Edits to a minibinder against a bacterial short-chain dehydrogenase

A phenylalanine at the end of a helix, just ahead of a β-strand, marks the site addressed here on a bacterial NAD(P)-dependent dehydrogenase of the short-chain alcohol dehydrogenase family. All structures and outcomes are computed predictions; binding has not been measured.

Target sequence: MVAAFATIKAQFGVVHVLINNGAISTFNKPVDTLTSEEFANVINVNLVGAFTCISEFIAANAGQTYGRIVNISSTRWHQNEAGWEAYGASKGGLVSLTNSLVVSLSKTPITVNVVSPGWIQTADYDALRDVDHQQHPSGRVGKPKDIVNACQFLTHPDNDFVNGANILVDGGMTKKMIYQD

Starting binder, 74 residues: GDDDRFIIVLVIIRPGDDLDIGIFRFANGKIRARRLRIPRTDRRKRTAALELFFDIAAGSVEFTDEAFDAVRNS

Folding the sequences together gives this model.
Amino acid sequence: MVAAFATIKAQFGVVHVLINNGAISTFNKPVDTLTSEEFANVINVNLVGAFTCISEFIAANAGQTYGRIVNISSTRWHQNEAGWEAYGASKGGLVSLTNSLVVSLSKTPITVNVVSPGWIQTADYDALRDVDHQQHPSGRVGKPKDIVNACQFLTHPDNDFVNGANILVDGGMTKKMIYQD
Amino acid sequence: GDDDRFIIVLVIIRPGDDLDIGIFRFANGKIRARRLRIPRTDRRKRTAALELFFDIAAGSVEFTDEAFDAVRNS
């Protein structure tokens, strides 16, 4: 990853915005079957990968007057199901890492924020069931544009006072009490 | 096992009020990179570029020249 960023810097020069989106999003299994190696792999991709890109971005942005880091977390940073320990830990770590970065970057133009998406449907939206939409107070499952709008807000040059935020983009799903029938 | 993917967007402000939006996919020790040069003021194309990023990240759109050309021509 470090070598890849050197190539990017050589080709593009200075960079201004970094959006990190770790890709292991479907790994889950009973905790009594989860190995340390499997856990470590999720952490390595989703959290260490994000930090590596952030470290390289800070160096590539040095001396600039504008910088933005947006880390794509998940509602699973704070609300979960059984079996999601590795994924949830990786996304919780990303939120905590953001808080430290905000302070460490105090004398730079870089702001660091989190977007925590809920259910975002990228294919076959029209095949979703009414109950899928209805579990959201906003009345629908999310779309990629919902995340894009949050990212555009956080990366806007005028919004440097938004720093260290964790913006839920979940249609209100995680505010809903769940009771057993 | 599964392909471990990590995807980022980098934005570079260019002279002449253009933006370079780079989408980079790290998988299996390899990097794939494609970029879009768009006018800084073209909000619709910026939105389309970022939507493409999230679609590729979810695996619902393949990381191909054709997908990027669709945004360029939108």

In the starting model, the binder's first strand pairs with target H16 to N21. Its second and third strands cover the helix bearing that phenylalanine, target F12, and its first helix lies against target K145, V148 and Q152. Below, target residues are labelled as such, and all others belong to the binder.

Variant 1. I8->Q puts a polar amide in place of a first-strand side chain that rests against target L18, N20 and C53. The edit is predicted to be tolerated, and the starting design remains the running best. The pose shifts: the Q8 backbone bonds to target N21, originally the partner of I7, while V9 reaches target L18. The strand appears to slide by one residue, which may let valine take over the hydrophobic role.

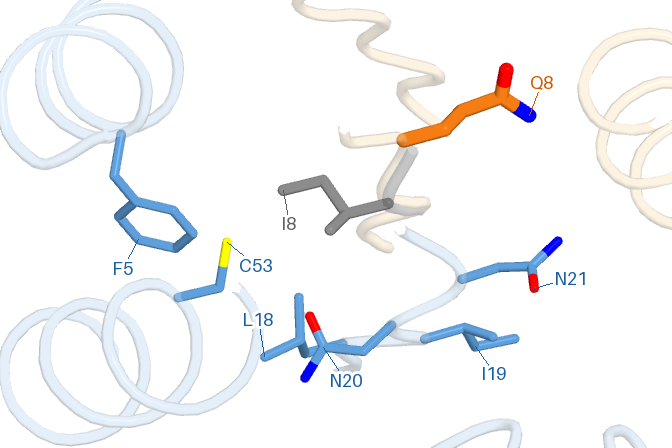
I8->Q near target L18, N20, N21 and C53, with the old side chain gray, the new one orange and target residues blue. Dashes in these pictures mark polar contacts in a single prediction; only those that persist from model to model count as bonds in the text.

Variant 2. V11->P + R35->E changes a valine whose backbone pairs with target H16 and V17, and a third-strand arginine lying against target F12. Predicted affinity decreases sharply, and both edits are dropped. No reliable pose emerges. Proline lacks a backbone NH and could break the strand pairing, although its effect cannot be separated from the charge reversal.

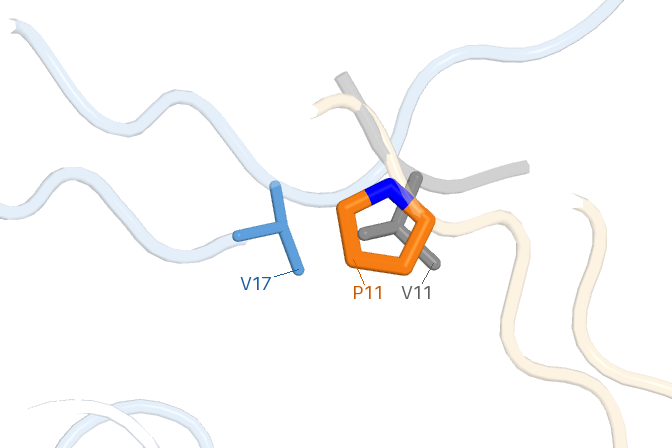
V11->P beside target V17.

Variant 3. R46->L replaces a first-helix arginine that only grazes target Q152. This is predicted to be advantageous, and the variant becomes the running best. Leucine makes equally little contact, while the distant I7 gains packing against target N21. The local contacts do not explain the improvement.

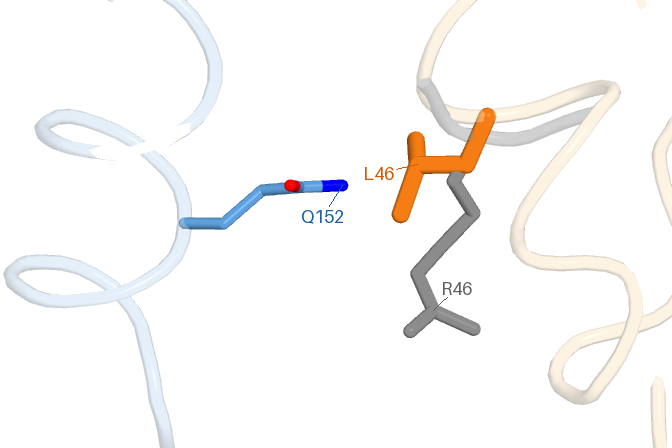
R46->L beside target Q152.

Variant 4. F6->M + F54->S removes two aromatic rings: F6, in a loop, contacts target M1, N20, G22, G49, A50 and C53, and F54, in the first helix, sits among target I72, I147, V148 and C151. The pair is predicted to be severely damaging and is not kept. M6 merely brushes target A23 and V45, and S54 scarcely reaches target P144. Lost hydrophobic packing is the likely cause, with each edit's share unknown.

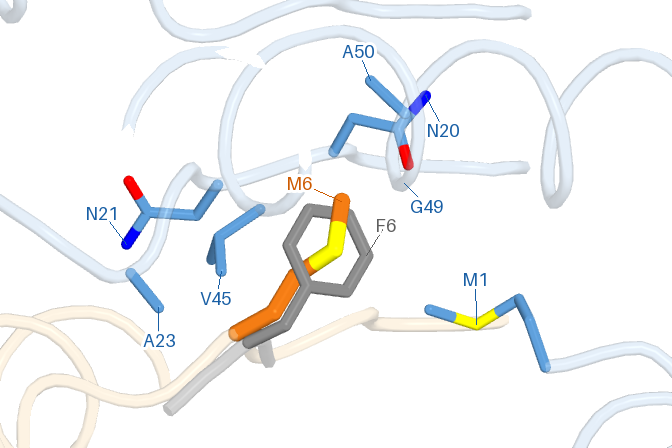
F6->M among target N20, A23, V45, G49 and A50.

Variant 5. I8->M + V11->P + I12->P alters the first strand where I8 meets target F5, L18, N20 and C53, V11 pairs with target H16 and V17, and I12 touches target F12 and V15. There is a large decrease in predicted affinity, so the running best stands. In a shifted pose, M8 pairs with target I19, P11 loses the backbone bonds, and P12 lies against target V14 and H16. Adjacent prolines probably interrupt the shared sheet, though neither is tested alone.

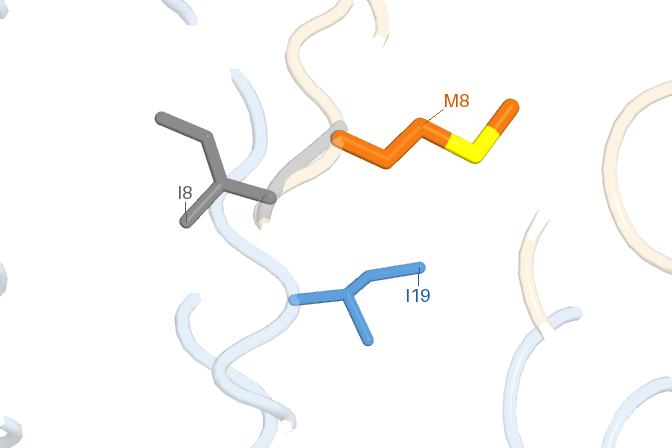
I8->M beside target I19, with the old binder laid onto the new pose.

Variant 6. V11->L enlarges the residue that bonds to the backbone of target H16 and V17 and leans on the latter. Predicted affinity is essentially unchanged, and the edit is not carried forward. Leucine retains these interactions, although D4 and I7 lose some of theirs. The position seems to depend more on its backbone than on exact side-chain size.

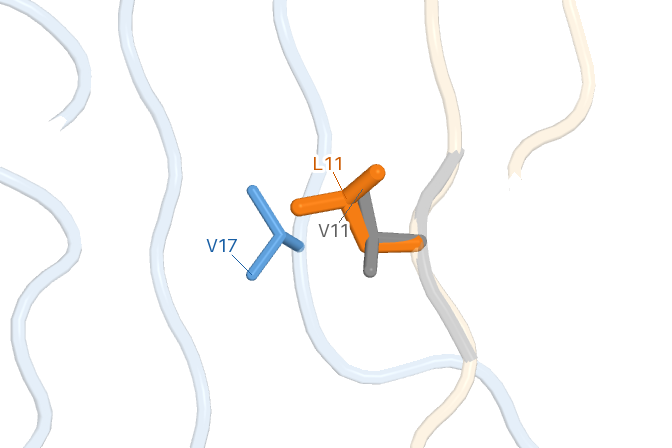
V11->L beside target V17.

Variant 7. R5->L + I8->M + I31->T edits a loop arginine loosely touching target G22, A23 and V45, the isoleucine against target F5, L18, N20 and C53, and a third-strand contact with target A4. The combination is predicted to be tolerated but does not displace the running best. L5 meets target I24, M8 pairs with target N21, and T31 keeps only faint contact with target A4. New packing of I7 against target G22 and G49 may offset losses at D4 and F6.

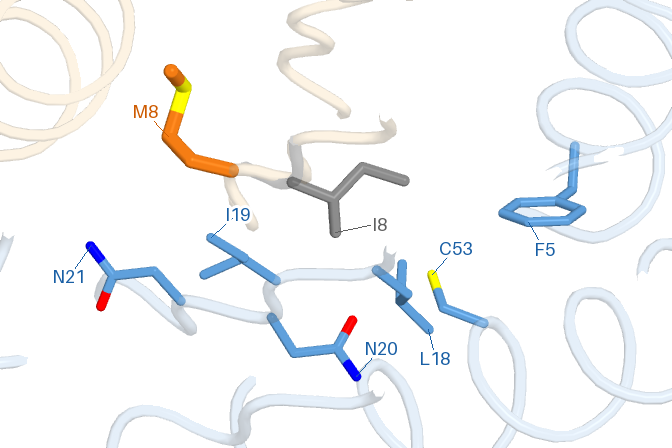
I8->M near target F5, L18, N20, N21 and C53.

Variant 8. L50->I swaps a first-helix leucine resting on target V148 for its isomer. Predicted affinity decreases steeply, and leucine stays. Isoleucine still touches target V148, but T47 loses its packing against target K145, as does I7 against target N21. Branching next to the backbone suits helices less well and may disturb the fit, yet these modest contact changes do not account for so large an effect.

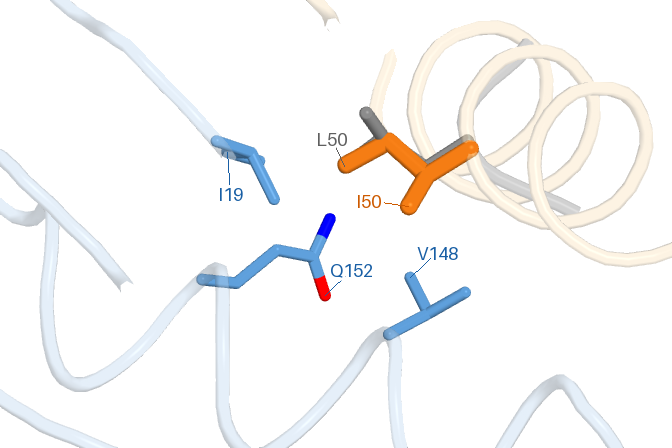
L50->I near target I19, V148 and Q152.

Variant 9. I7->S places a small hydroxyl side chain where isoleucine both pairs with and rests against target N21. The edit is predicted to be tolerated, leaving the running best as it is. S7 hydrogen-bonds to the backbone of target V45, and I8 takes over target N21. The strand again appears to slide, perhaps gaining about as much as D4 and F6 give up.

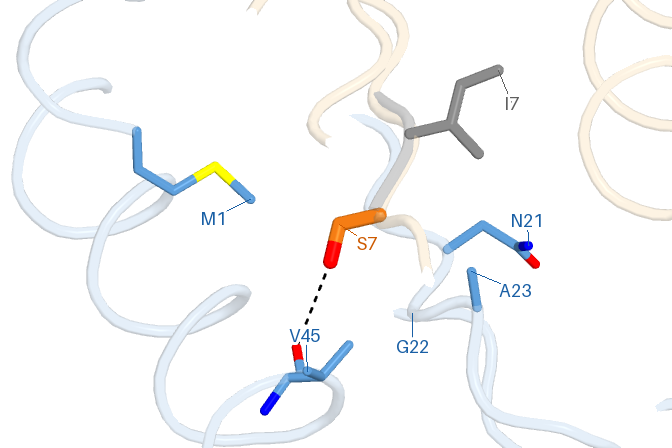
I7->S near target N21, G22, A23 and V45.

Variant 10. R35->A + A57->L + S60->P changes the arginine on target F12, a helix alanine just within reach of target N21, and a loop serine hydrogen-bonded to target T122. Together they are predicted to be highly damaging, and none is retained. The binder can no longer be placed with confidence. Lost packing at position 35, crowding at 57 and a missing hydroxyl at 60 are all possible causes.

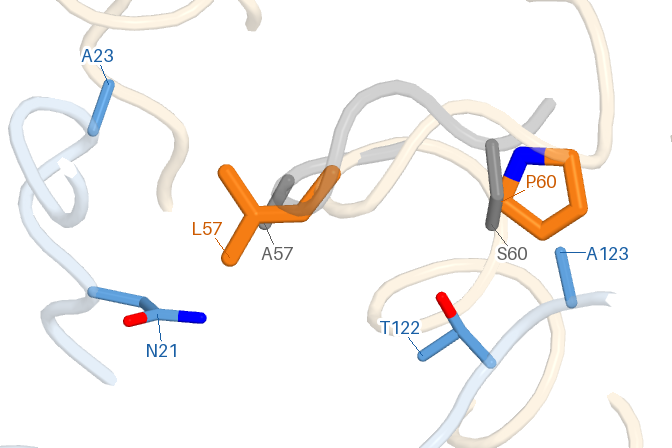
S60->P + A57->L near target N21, A23, T122 and A123.

Variant 11. R5->D + I7->T + F24->L replaces the arginine skimming target G22, A23 and V45, the isoleucine paired with target N21, and a second-strand ring against target I8 and F12. Predicted affinity increases, and all three edits enter the running best. The pose shifts, with D5 hydrogen-bonding to target N41, T7 to the backbone of target V45, and I8 pairing with target N21; L24 only grazes target I8. The two polar side chains may secure the new strand register, meaning which residues pair across the sheet. Sliding alone is unlikely to be the reason, since similar pairing brings no gain in variants 1, 7 and 9.

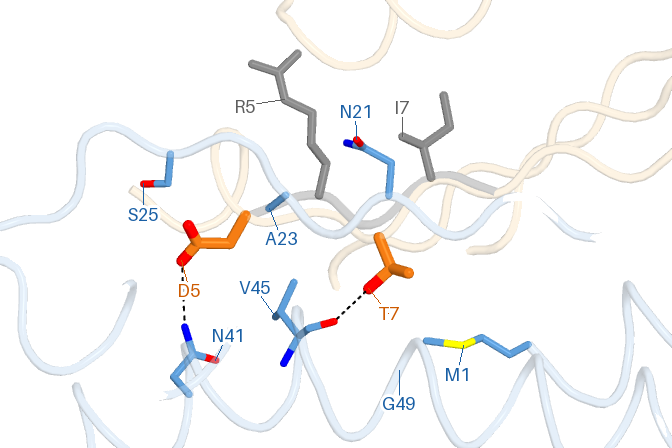
I7->T + R5->D near target N21, N41 and V45, with the old binder laid onto the new pose.

Variant 12. P15->R + A33->E introduces charges in the first and third strands, at positions with no consistent target contact. The pair is predicted to be advantageous and joins the running best. R15 hydrogen-bonds to the backbone of target F12, E33 lies against the same residue, and D5 gains contact with target I24. Longer side chains plausibly extend the interface around the end of the target helix, though neither edit can be credited alone.

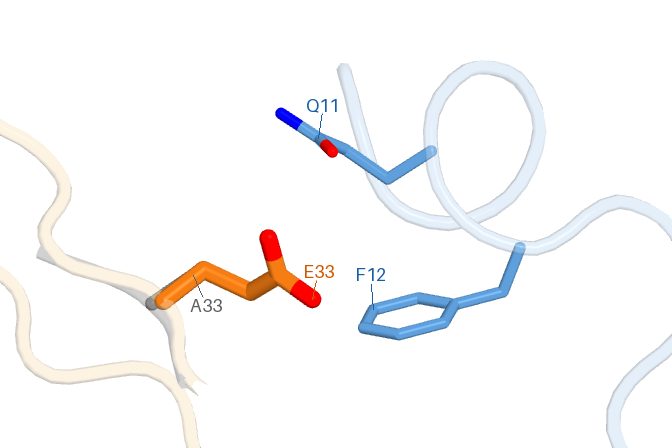
A33->E beside target Q11 and F12.

Variant 13. R14->Y changes a first-strand residue that now bonds through its backbone to target H16 and lies against target H16 and Y66. Predicted affinity holds steady, and arginine is kept. Tyrosine reproduces these contacts, suggesting that a ring and the long arginine chain cover this surface about equally well.

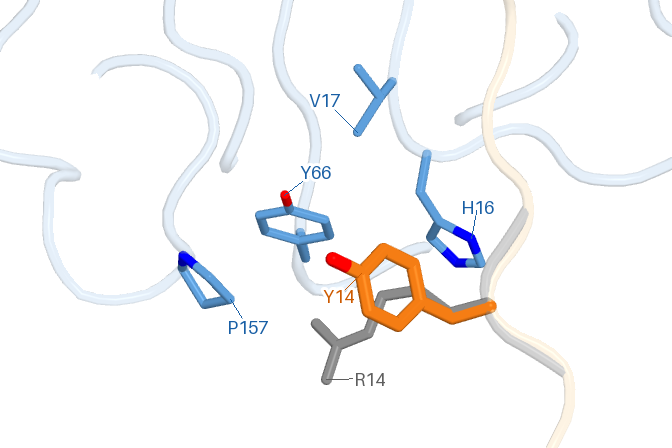
R14->Y near target H16, V17, Y66 and P157.

Variant 14. V11->L + R14->Y + I31->V edits the valine now facing target F12 and V15, the arginine at target H16 and Y66, and the isoleucine on target A4 and T7. The set is predicted to be tolerated and is not adopted. L11 adds contacts with target I8 and L18, Y14 preserves those of arginine, and V31 loses target T7. The gain and loss may cancel, or both may be minor.

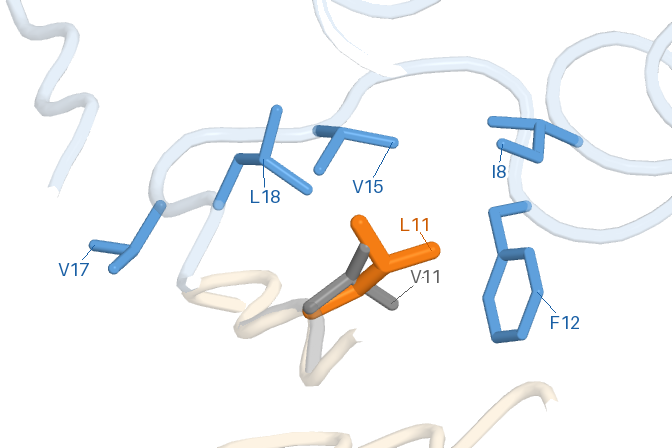
V11->L among target I8, F12, V15 and L18.

Variant 15. V11->L alone lengthens the side chain against target F12 and V15. No clear change in predicted affinity follows, so valine remains. Leucine also reaches target L18, but I13 loses contact with target V14 and R15 loses its bond to target F12. The added bulk seems to trade one contact for others nearby.

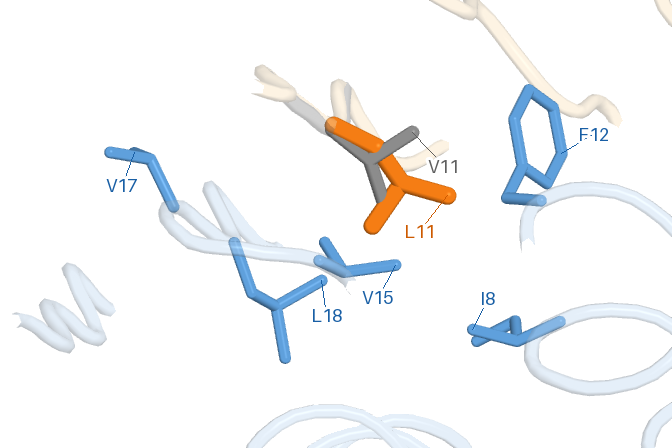
V11->L near target F12, V15, V17 and L18.

Variant 16. I8->L + V11->L + G22->P alters the isoleucine paired with target N21, the valine on target F12 and V15, and a second-strand glycine in marginal contact with target F12. Predicted affinity stays level, and the running best is unchanged. L8 keeps the backbone bond without the side-chain packing, L11 adds target L18, and P22 settles against target F12. Contacts lost at D5 and V9 may balance these additions.

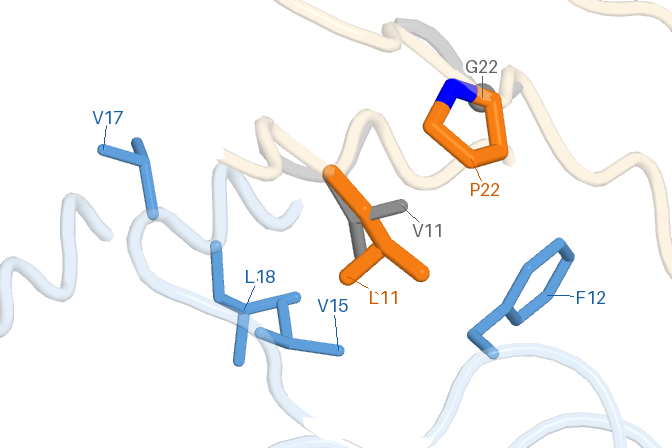
V11->L + G22->P near target F12, V15, V17 and L18.

The best design overall is variant 12, which carries R5->D + I7->T + P15->R + F24->L + A33->E + R46->L. Its predicted affinity is far above that of the starting binder, and its interface is modelled with confidence.

Final sequence: GDDDDFTIVLVIIRRGDDLDIGILRFANGKIRERRLRIPRTDRRKLTAALELFFDIAAGSVEFTDEAFDAVRNS

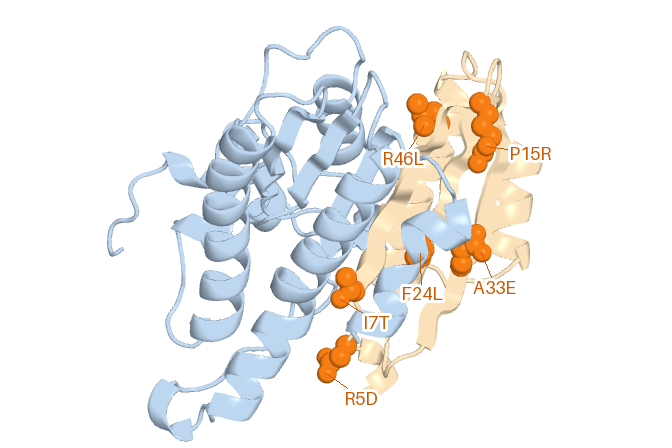
The final complex, with the target pale blue, the binder pale orange and side chains that differ from the start as orange spheres.

Against this target, the predictions favor an unbroken strand whose backbone pairs with target H16, V17, I19 and N21, supplied in the final design by I8, L10 and I12. The alternating residues V9, V11 and I13 offer aliphatic side chains to the surface around target L18, C53, V15 and F12. Short polar residues, D5 and T7, suit target N41 and the backbone of target V45, while long side chains at 15 and 33 join R35 around target F12. Both of these preferences rest on combined edits. Leucine at 11 and tyrosine at 14 are accepted without predicted gain.

In the first helix, the predictions favor leucine over arginine at 46, leucine at 50 against target V148, and a large hydrophobic side chain at 54 among target I72, I147, V148 and C151. They disfavor isoleucine at 50, combinations that put proline in the paired stretch of the first strand, the joint loss of the F6 and F54 rings, and R35->A + A57->L + S60->P taken together.